Edits to a nanobody at the surface of a carrier domain

The starting design was a 120-residue nanobody, modelled with its three CDR loops and part of its framework against a carrier domain-containing protein from Streptosporangiales. All structures and outcomes here were computed, and none was measured in an assay.

Target sequence: MTELTQRLVAFIQDNLVLDGDDIKVDETTPLLVSGLLDSLRTARLLNFLRKDVGVPVPAAKLDPENFKDVATIVAMVRELESV

Starting design: EVQLVESGGRLVRTGGSLRLSCAASGLTSSYYLMSWFRQAPGKEREVVADIESLDGVTWHADFVKGRFTISRDNAKNTVYLQMNSLKPEDTAVYYCARIEFNRYDILKHWGQGTQVTVSS

Co-folded model of the target and the binder:
């Protein structure tokens, strides 16, 4: 598990999962189909990627397939970094 | 229902300038991205520039950096693409897109496109 994976899991667990929710986030936890990502939470995730990780996500990558889980987001970020 | 109408595409000479407009209606989402895409004949649609709804942060593809600028007028629900130093390879149909983030999905809305032709 990479450092980016650990950072994203922690960010989602600490900032997007509400205290009353009994959800333990790992790299394979569904994000979209579970409802964890709504409009505001997605904005916070995208801001985290841009501001803390340093990788802005262009509109071309904003597809449900790229936000399935943390492992998928990490793969997308690495692809964006290699260009 | 979301409707996007692009305008401003026309024939211009190399080195010329053009401003595209995208008027939007039917909007209700709290977070979204407005984008310009383009599609040249025989090529895949590619993203040109983005502007997000919260802070108005912009992104531009490297192939247009320094030449194109995305902007918005929230009072008119209109997004612009200012295109300077145009080259023949900028010839394409330019599409406005709105990407909305809803619970369970990411929804994309497309305009009809506006043709930009840059002559040598």
């Amino acid at each position: 598990m990479t450092e980016l994976t650990q950072r994203l899991v922690a960010f989602i667990q600490d900032n997007l999962v509400l205290d009353g929710d009994d959800i333990k986030v790992d790299e394979t936890t569904p994000l979209l189909v579970s409802g964890l990502l709504d409009s505001l939470r997605t904005a916070r995730l995208l801001n985290f990627l841009r501001k803390d990780v340093g990788v802005p996500v262009p509109a071309a990558k904003l597809d449900p397939e790229n936000f399935k889980d943390v492992a998928t987001i990490v793969a997308m970020v690495r692809e964006l970094e290699s260009v | 229902e979301v409707q996007l109408v692009e305008s401003g595409g026309r024939l211009v000479r190399t080195g010329g300038s053009l401003r595209l407009s995208c008027a939007a209606s039917g909007l209700t989402s709290s977070y979204y991205l407005m984008s310009w895409f383009r599609q040249a004949p025989g090529k895949e649609r590619e993203v040109v520039a983005d502007i997000e709804s919260l802070d108005g942060v912009t992104w531009h593809a490297d192939f247009v950096k320094g030449r194109f600028t995305i902007s918005r007028d929230n009072a008119k629900n209109t997004v612009y693409l200012q295109m300077n130093s145009l080259k023949p390879e900028d010839t394409a149909v330019y599409y406005c897109a709105r990407i909305e983030f809803n619970r369970y999905d990411i929804l994309k809305h497309w305009g009809q496109g506006t043709q930009v032709t840059v002559s040598s």

Numbering is sequential along each chain and follows no antibody scheme. The binder's Tyr31 and Phe101 lay against the target helix bearing Ser39 and Leu46, while its Leu33, Ile99, Phe101 and Ile106 gathered around target Leu62. Binder Phe37, Val47, Asp50 and Trp59 covered the target stretch from Pro56 to Ala60. Each round began from the running best, initially this design, and only improvements were carried forward.

Round 1 changed binder arginine 103 to proline and tyrosine 104 to phenylalanine. The arginine had sat near the like-charged target Arg41, and the tyrosine against target Val33, Ser34 and Gly35. The pair was predicted to weaken binding, and the binder could not be placed with confidence. Proline may have constrained CDR3 unfavourably, but the two effects were not separated.

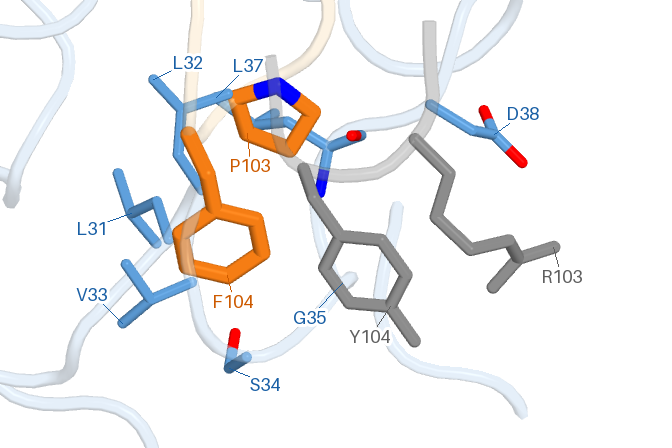
Arginine 103 to proline and tyrosine 104 to phenylalanine, laid onto the earlier pose near target Val33 to Gly35, with old side chains gray, new ones orange and target residues blue. Each close-up shows one of several predicted models, with close polar atoms joined by dashes; the description keeps to bonds found in a majority of the models.

Round 2 changed asparagine 102 to threonine, at a CDR3 position that only grazed target Leu37. The edit was predicted to be neutral. Threonine kept the same marginal contact, suggesting that neither side chain contributed much.

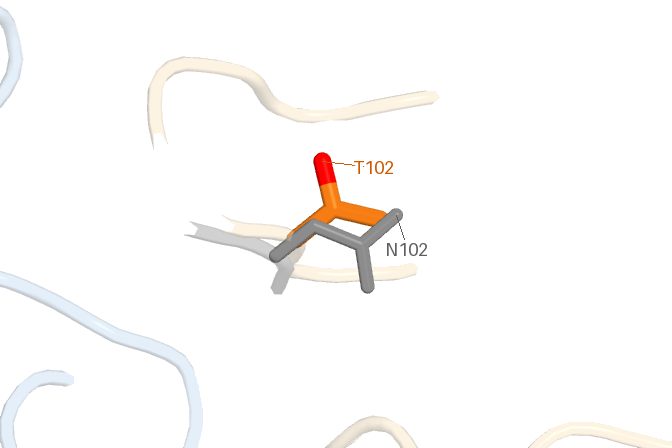
Asparagine 102 to threonine, with no target residue near enough to be drawn.

Round 3 combined tyrosine 104 to leucine with lysine 108 to isoleucine. The tyrosine had rested on target Val33 to Gly35, and the lysine had formed a salt bridge with target Asp63. Predicted binding was weaker, and no reliable pose emerged. Isoleucine cannot pair with a carboxylate, although either edit could have been responsible.

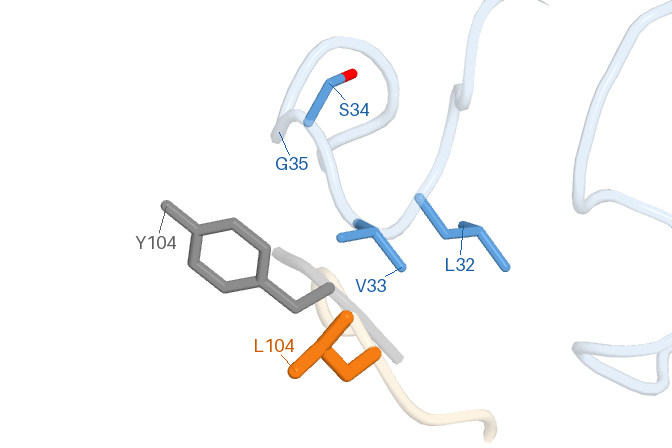
Tyrosine 104 to leucine, beside target Leu32 to Gly35.

In round 4, the edit was serine 35 to glutamine in CDR1, where the serine had lightly touched target Ala59. The variant was predicted to bind worse, and its placement was uncertain. A longer side chain may have lacked room so close to the target.

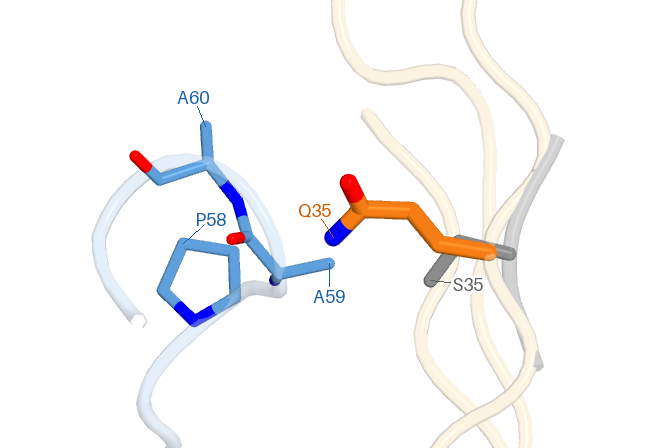
Serine 35 to glutamine, laid onto the earlier pose near target Pro58, Ala59 and Ala60.

Round 5 changed the same neighbour of target Ala59, serine 35, to valine. This too was predicted to be deleterious, and it gave no dependable pose. Valine is only modestly larger, so its branching or the missing hydroxyl may have mattered.

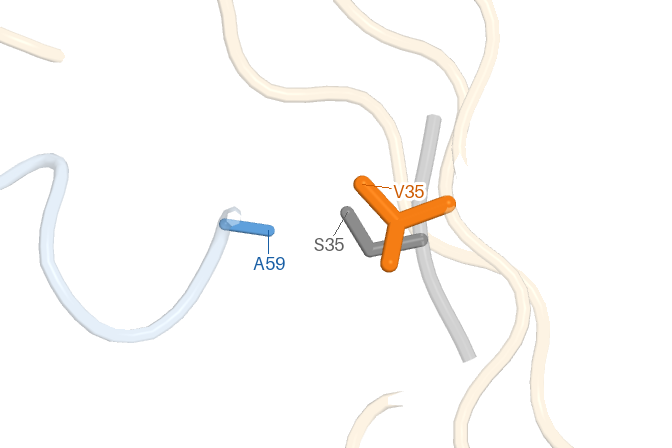
Serine 35 to valine, next to target Ala59.

Round 6 changed binder tyrosine 31 to glutamine. The tyrosine had lain against target Ser39, Ala43 and Leu46, with its backbone hydrogen-bonded to Ser39. Predicted binding was about the same, and the edit was not kept. Glutamine retained only the backbone bond, and the pose shifted. Binder Asp50 gained a salt bridge with target Arg50, binder Trp59 met that same arginine, and binder Glu52 reached target Leu40. These gains may have offset the lost packing, which included that of binder Leu33, Phe37 and Val47 against target Ala59 and Ala60.

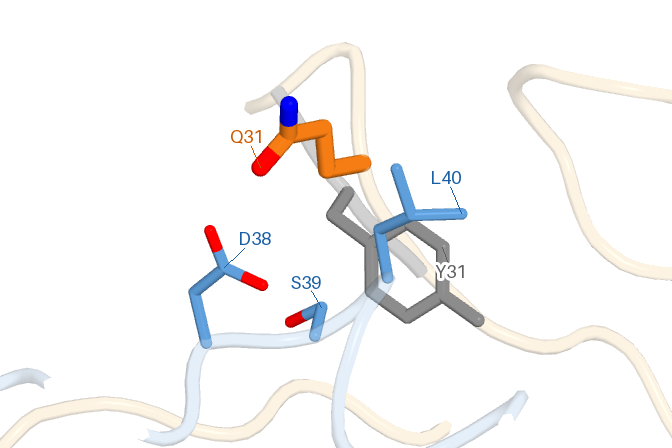
Tyrosine 31 to glutamine near target Asp38, Ser39 and Leu40, with the old binder laid onto the new pose.

Round 7 changed leucine 33 to isoleucine in CDR1, where the leucine had contacted target Ala59 and Leu62. The edit was predicted to strengthen binding greatly, and this variant became the running best. Isoleucine itself only brushed target Leu46 and Leu62. Elsewhere, binder Lys108 gained a hydrogen bond to the backbone of target Ala59, while the backbone of binder Phe101 lost its bond to target Ser39. A side chain branched at the beta carbon may have let its neighbours settle better, but the contacts do not readily explain so large a gain.

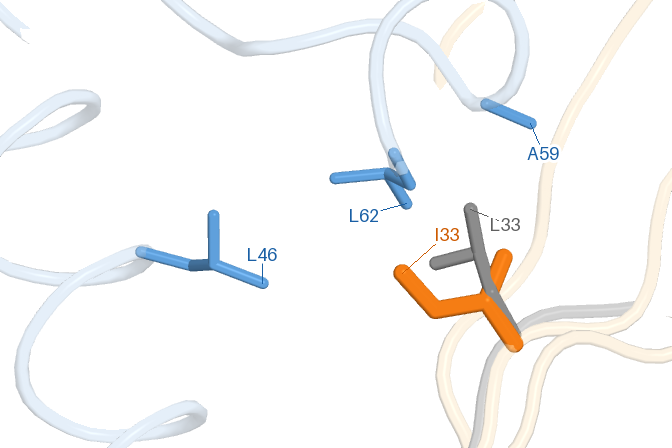
Leucine 33 to isoleucine, among target Leu46, Ala59 and Leu62.

Round 8 changed tyrosine 104 to leucine alone, replacing the ring that lay on target Val33 to Gly35. Predicted binding was much weaker, with no trustworthy pose. Leucine's forked side chain may have fitted this target loop poorly, and hydrophobic character alone was apparently insufficient.

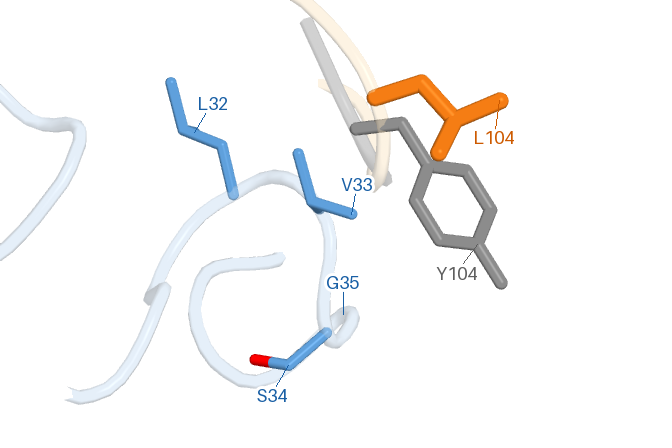
Tyrosine 104 to leucine, facing target Leu32, Val33, Ser34 and Gly35.

Round 9 changed leucine 54 to isoleucine in CDR2, at a point of slight contact with target Ala43. The exchange was predicted to make little difference. Isoleucine had no consistent contact with the target, as would suit a position at the rim of the interface.

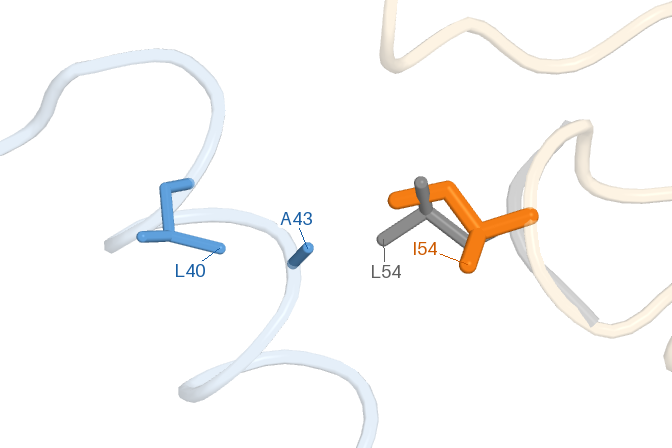
Leucine 54 to isoleucine, with target Leu40 and Ala43.

Round 10 changed serine 35 to tryptophan, just within reach of target Ala59. The variant was predicted to bind far worse and could not be positioned reliably. The bulky indole probably could not fit where serine had sat.

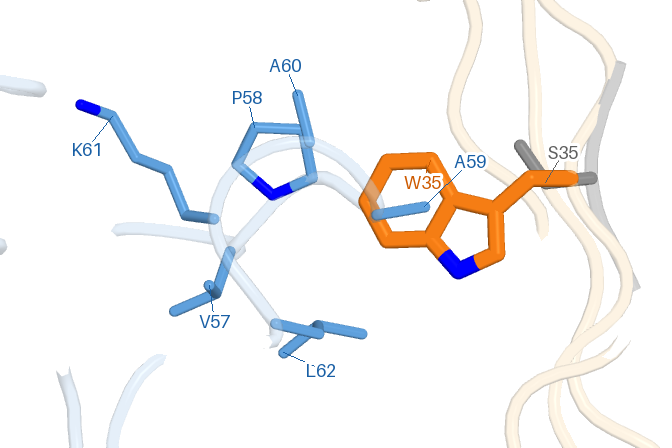
Serine 35 to tryptophan, laid onto the earlier pose beside target Val57 to Leu62.

In round 11, the edit was serine 35 to arginine, again at the faint contact with target Ala59. It was predicted to be strongly deleterious, and the pose was unresolved. Arginine would add both length and a charge beside a largely nonpolar stretch, either of which could have been costly.

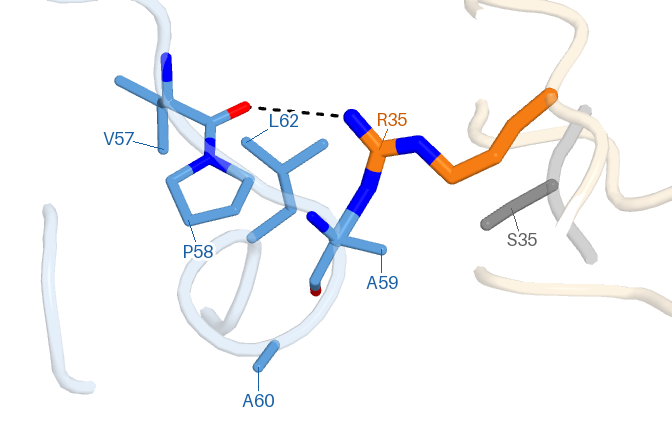
Serine 35 to arginine, near target Val57 to Ala60 and Leu62.

Round 12 changed isoleucine 99 to tryptophan in CDR3, where the isoleucine had leaned on target Leu62. Predicted binding fell sharply, and no convincing pose was found. Since several binder side chains shared this leucine, a large rigid ring may have crowded the cluster.

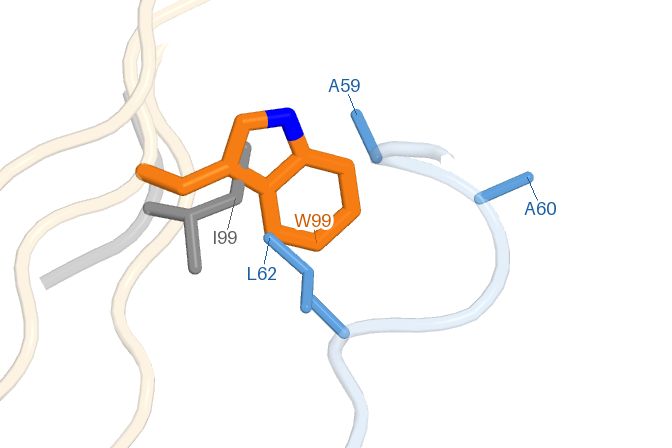
Isoleucine 99 to tryptophan, with target Ala59, Ala60 and Leu62.

Round 13 paired leucine 54 to aspartate with isoleucine 106 to arginine. The leucine had scarcely reached target Ala43, whereas the isoleucine had contacted target Leu32, Leu62, Asp63, Pro64 and Phe67. Together the edits were predicted to weaken binding greatly, leaving the pose in doubt. Placing arginine in a mostly hydrophobic patch was the likelier cause, though neither edit was tested alone.

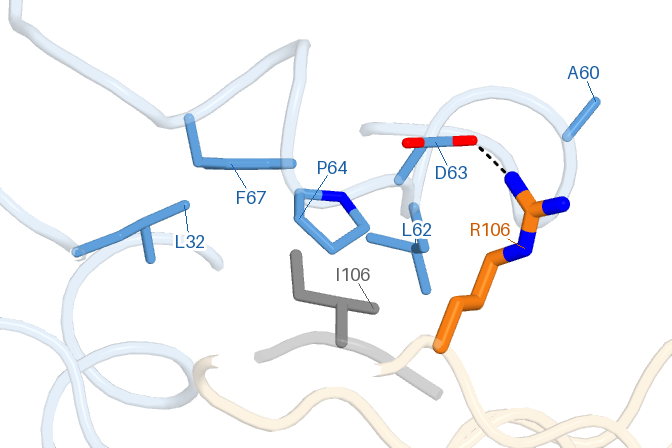
Isoleucine 106 to arginine, among target Leu32, Leu62, Asp63, Pro64 and Phe67.

Round 14 changed arginine 103 to leucine. In the running best, this arginine lay against target Gly35 and hydrogen-bonded to its backbone, while still near target Arg41. The variant was predicted to bind much worse and had no reliable placement. Arginine's contacts with the loop may have been worth more than relief from charge repulsion.

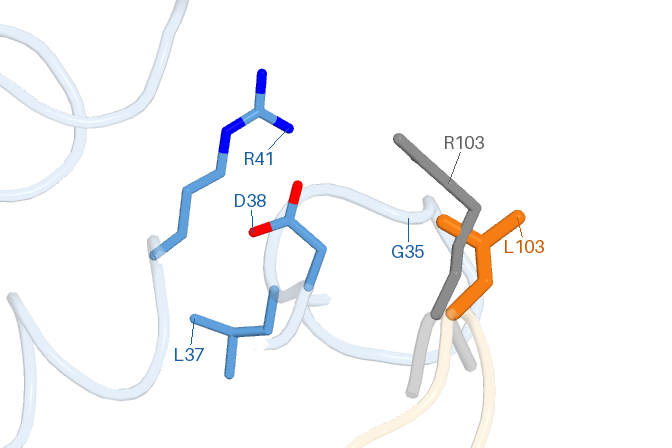
Arginine 103 to leucine, near target Gly35, Leu37, Asp38 and Arg41.

Round 15 changed binder serine 35 to glutamate and arginine 103 to phenylalanine. The serine had grazed target Ala59, and the arginine had bonded to target Gly35. Predicted binding was far weaker, with no dependable pose. Other single edits at each position had been unfavourable, so both may have contributed.

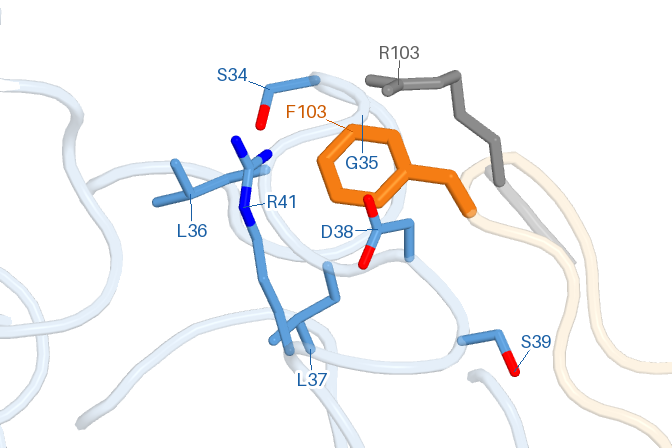
Arginine 103 to phenylalanine, laid onto the earlier pose by target Ser34 to Ser39 and Arg41.

Round 16 changed phenylalanine 101 to leucine, replacing a CDR3 ring that touched target Thr42, Leu46 and Leu62. This was predicted to be highly deleterious, and the binder's position became uncertain. The smaller leucine probably could not bridge the target helix and Leu62 as the ring had.

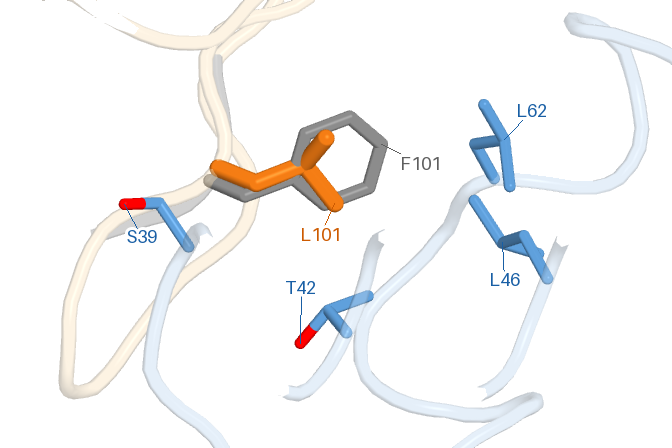
Phenylalanine 101 to leucine, with target Ser39, Thr42, Leu46 and Leu62.

Round 17 combined aspartate 105 to glutamate with lysine 108 to threonine. The aspartate had skimmed target Leu32 and Pro64, while the lysine had engaged target Asp63 and the backbone of target Ala59. The pair was predicted to weaken binding severely and yielded no credible pose. Threonine lacks lysine's reach and charge, a plausible explanation, although an effect of the glutamate could not be excluded.

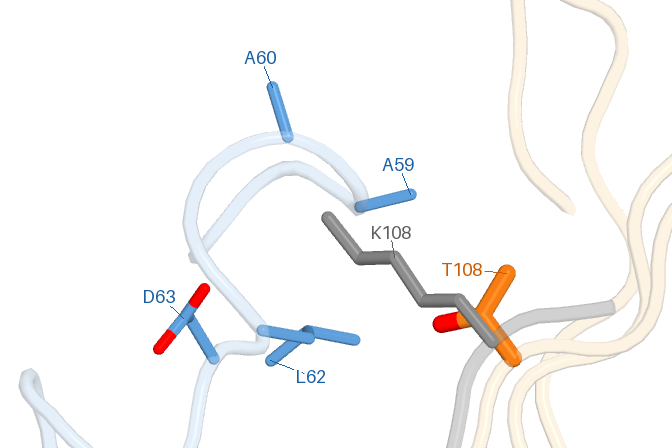
Lysine 108 to threonine, near target Ala59, Ala60, Leu62 and Asp63.

Round 18 changed serine 30 to glycine in CDR1, where the serine had made slight contact with target Ser39. The edit was predicted to be beneficial and joined Ile33 in the running best. Glycine's own contact remained slight, but the backbone of binder Phe101 regained its hydrogen bond to target Ser39. Greater backbone freedom may have helped the loops settle against the helix.

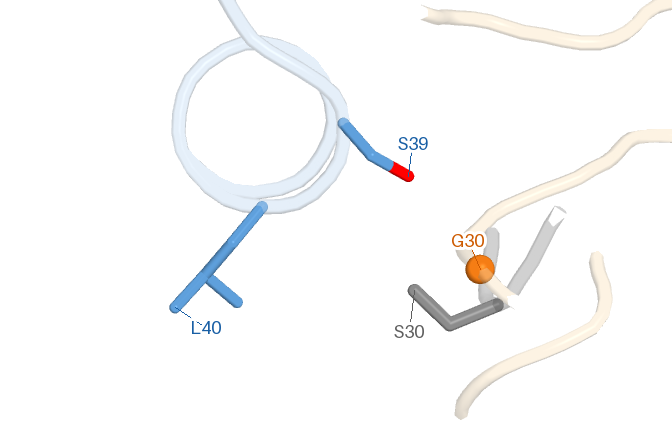
Serine 30 to glycine, beside target Ser39 and Leu40.

Round 19 changed binder isoleucine 33 to valine and tyrosine 104 to glycine. The isoleucine had brushed target Leu46 and Leu62, and the tyrosine had covered target Val33 to Gly35. Predicted binding was stronger, and both edits were kept. The new valine packed against target Leu62, and the glycine formed a backbone-to-backbone hydrogen bond with target Leu37. Binder Arg103 gained contact with target Asp38, while binder Ile106 lost contact with target Leu62. Glycine may have allowed a close backbone approach that leucine could not, but the gain cannot be assigned to either edit alone.

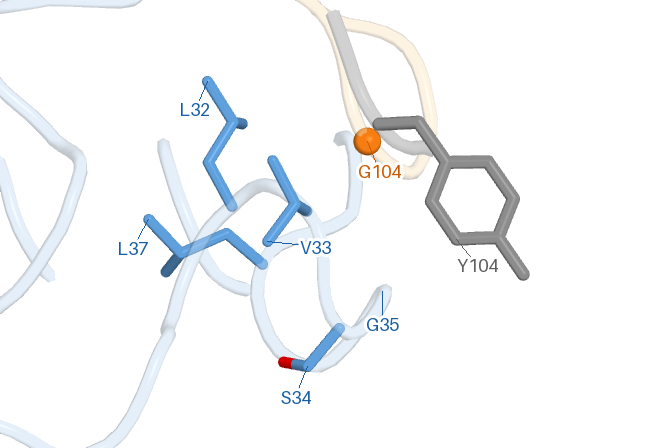
Tyrosine 104 to glycine, with target Leu32 to Gly35 and Leu37.

This variant was the best overall and was predicted to bind far better than the start, from which it differed at Gly30, Val33 and Gly104. Its interface was modelled with confidence.

Final design: EVQLVESGGRLVRTGGSLRLSCAASGLTSGYYVMSWFRQAPGKEREVVADIESLDGVTWHADFVKGRFTISRDNAKNTVYLQMNSLKPEDTAVYYCARIEFNRGDILKHWGQGTQVTVSS

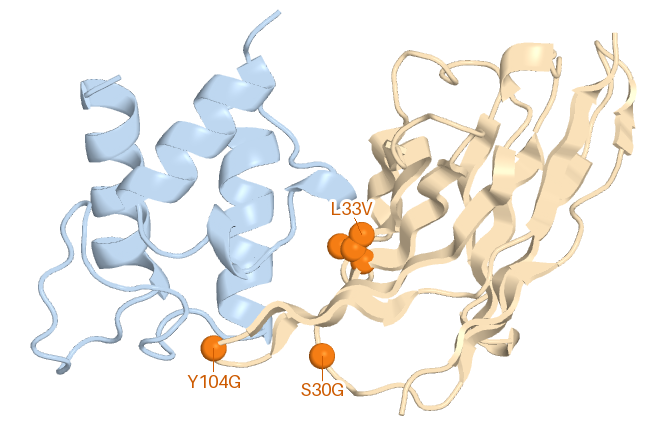
The whole final complex, with the target pale blue, the binder pale orange and side chains that differ from the start as orange spheres.

The predictions favour a binder that fits hydrophobic side chains closely around target Leu62 and its neighbours: a beta-branched isoleucine or valine at 33, isoleucine at 99, phenylalanine at 101 reaching to target Thr42 and Leu46, and probably isoleucine at 106 against target Pro64 and Phe67. Around this core they favour arginine at 103 for the backbone of target Gly35 and, on the evidence of paired edits, lysine at 108 for target Asp63. They also favour the small serine at binder position 35, glycine at 30 and, at least alongside valine at 33, glycine at 104. Binder Phe37, Val47, Asp50, Val57 and Trp59 completed the modelled interface but were never varied, while positions 31, 54 and 102 each tolerated a substitution.

The predictions argue against enlarging binder Ser35, placing tryptophan at 99, or putting leucine at 101, 103 or 104. Less certainly, they also argue against adding a positive charge at 106 or removing the one at 108.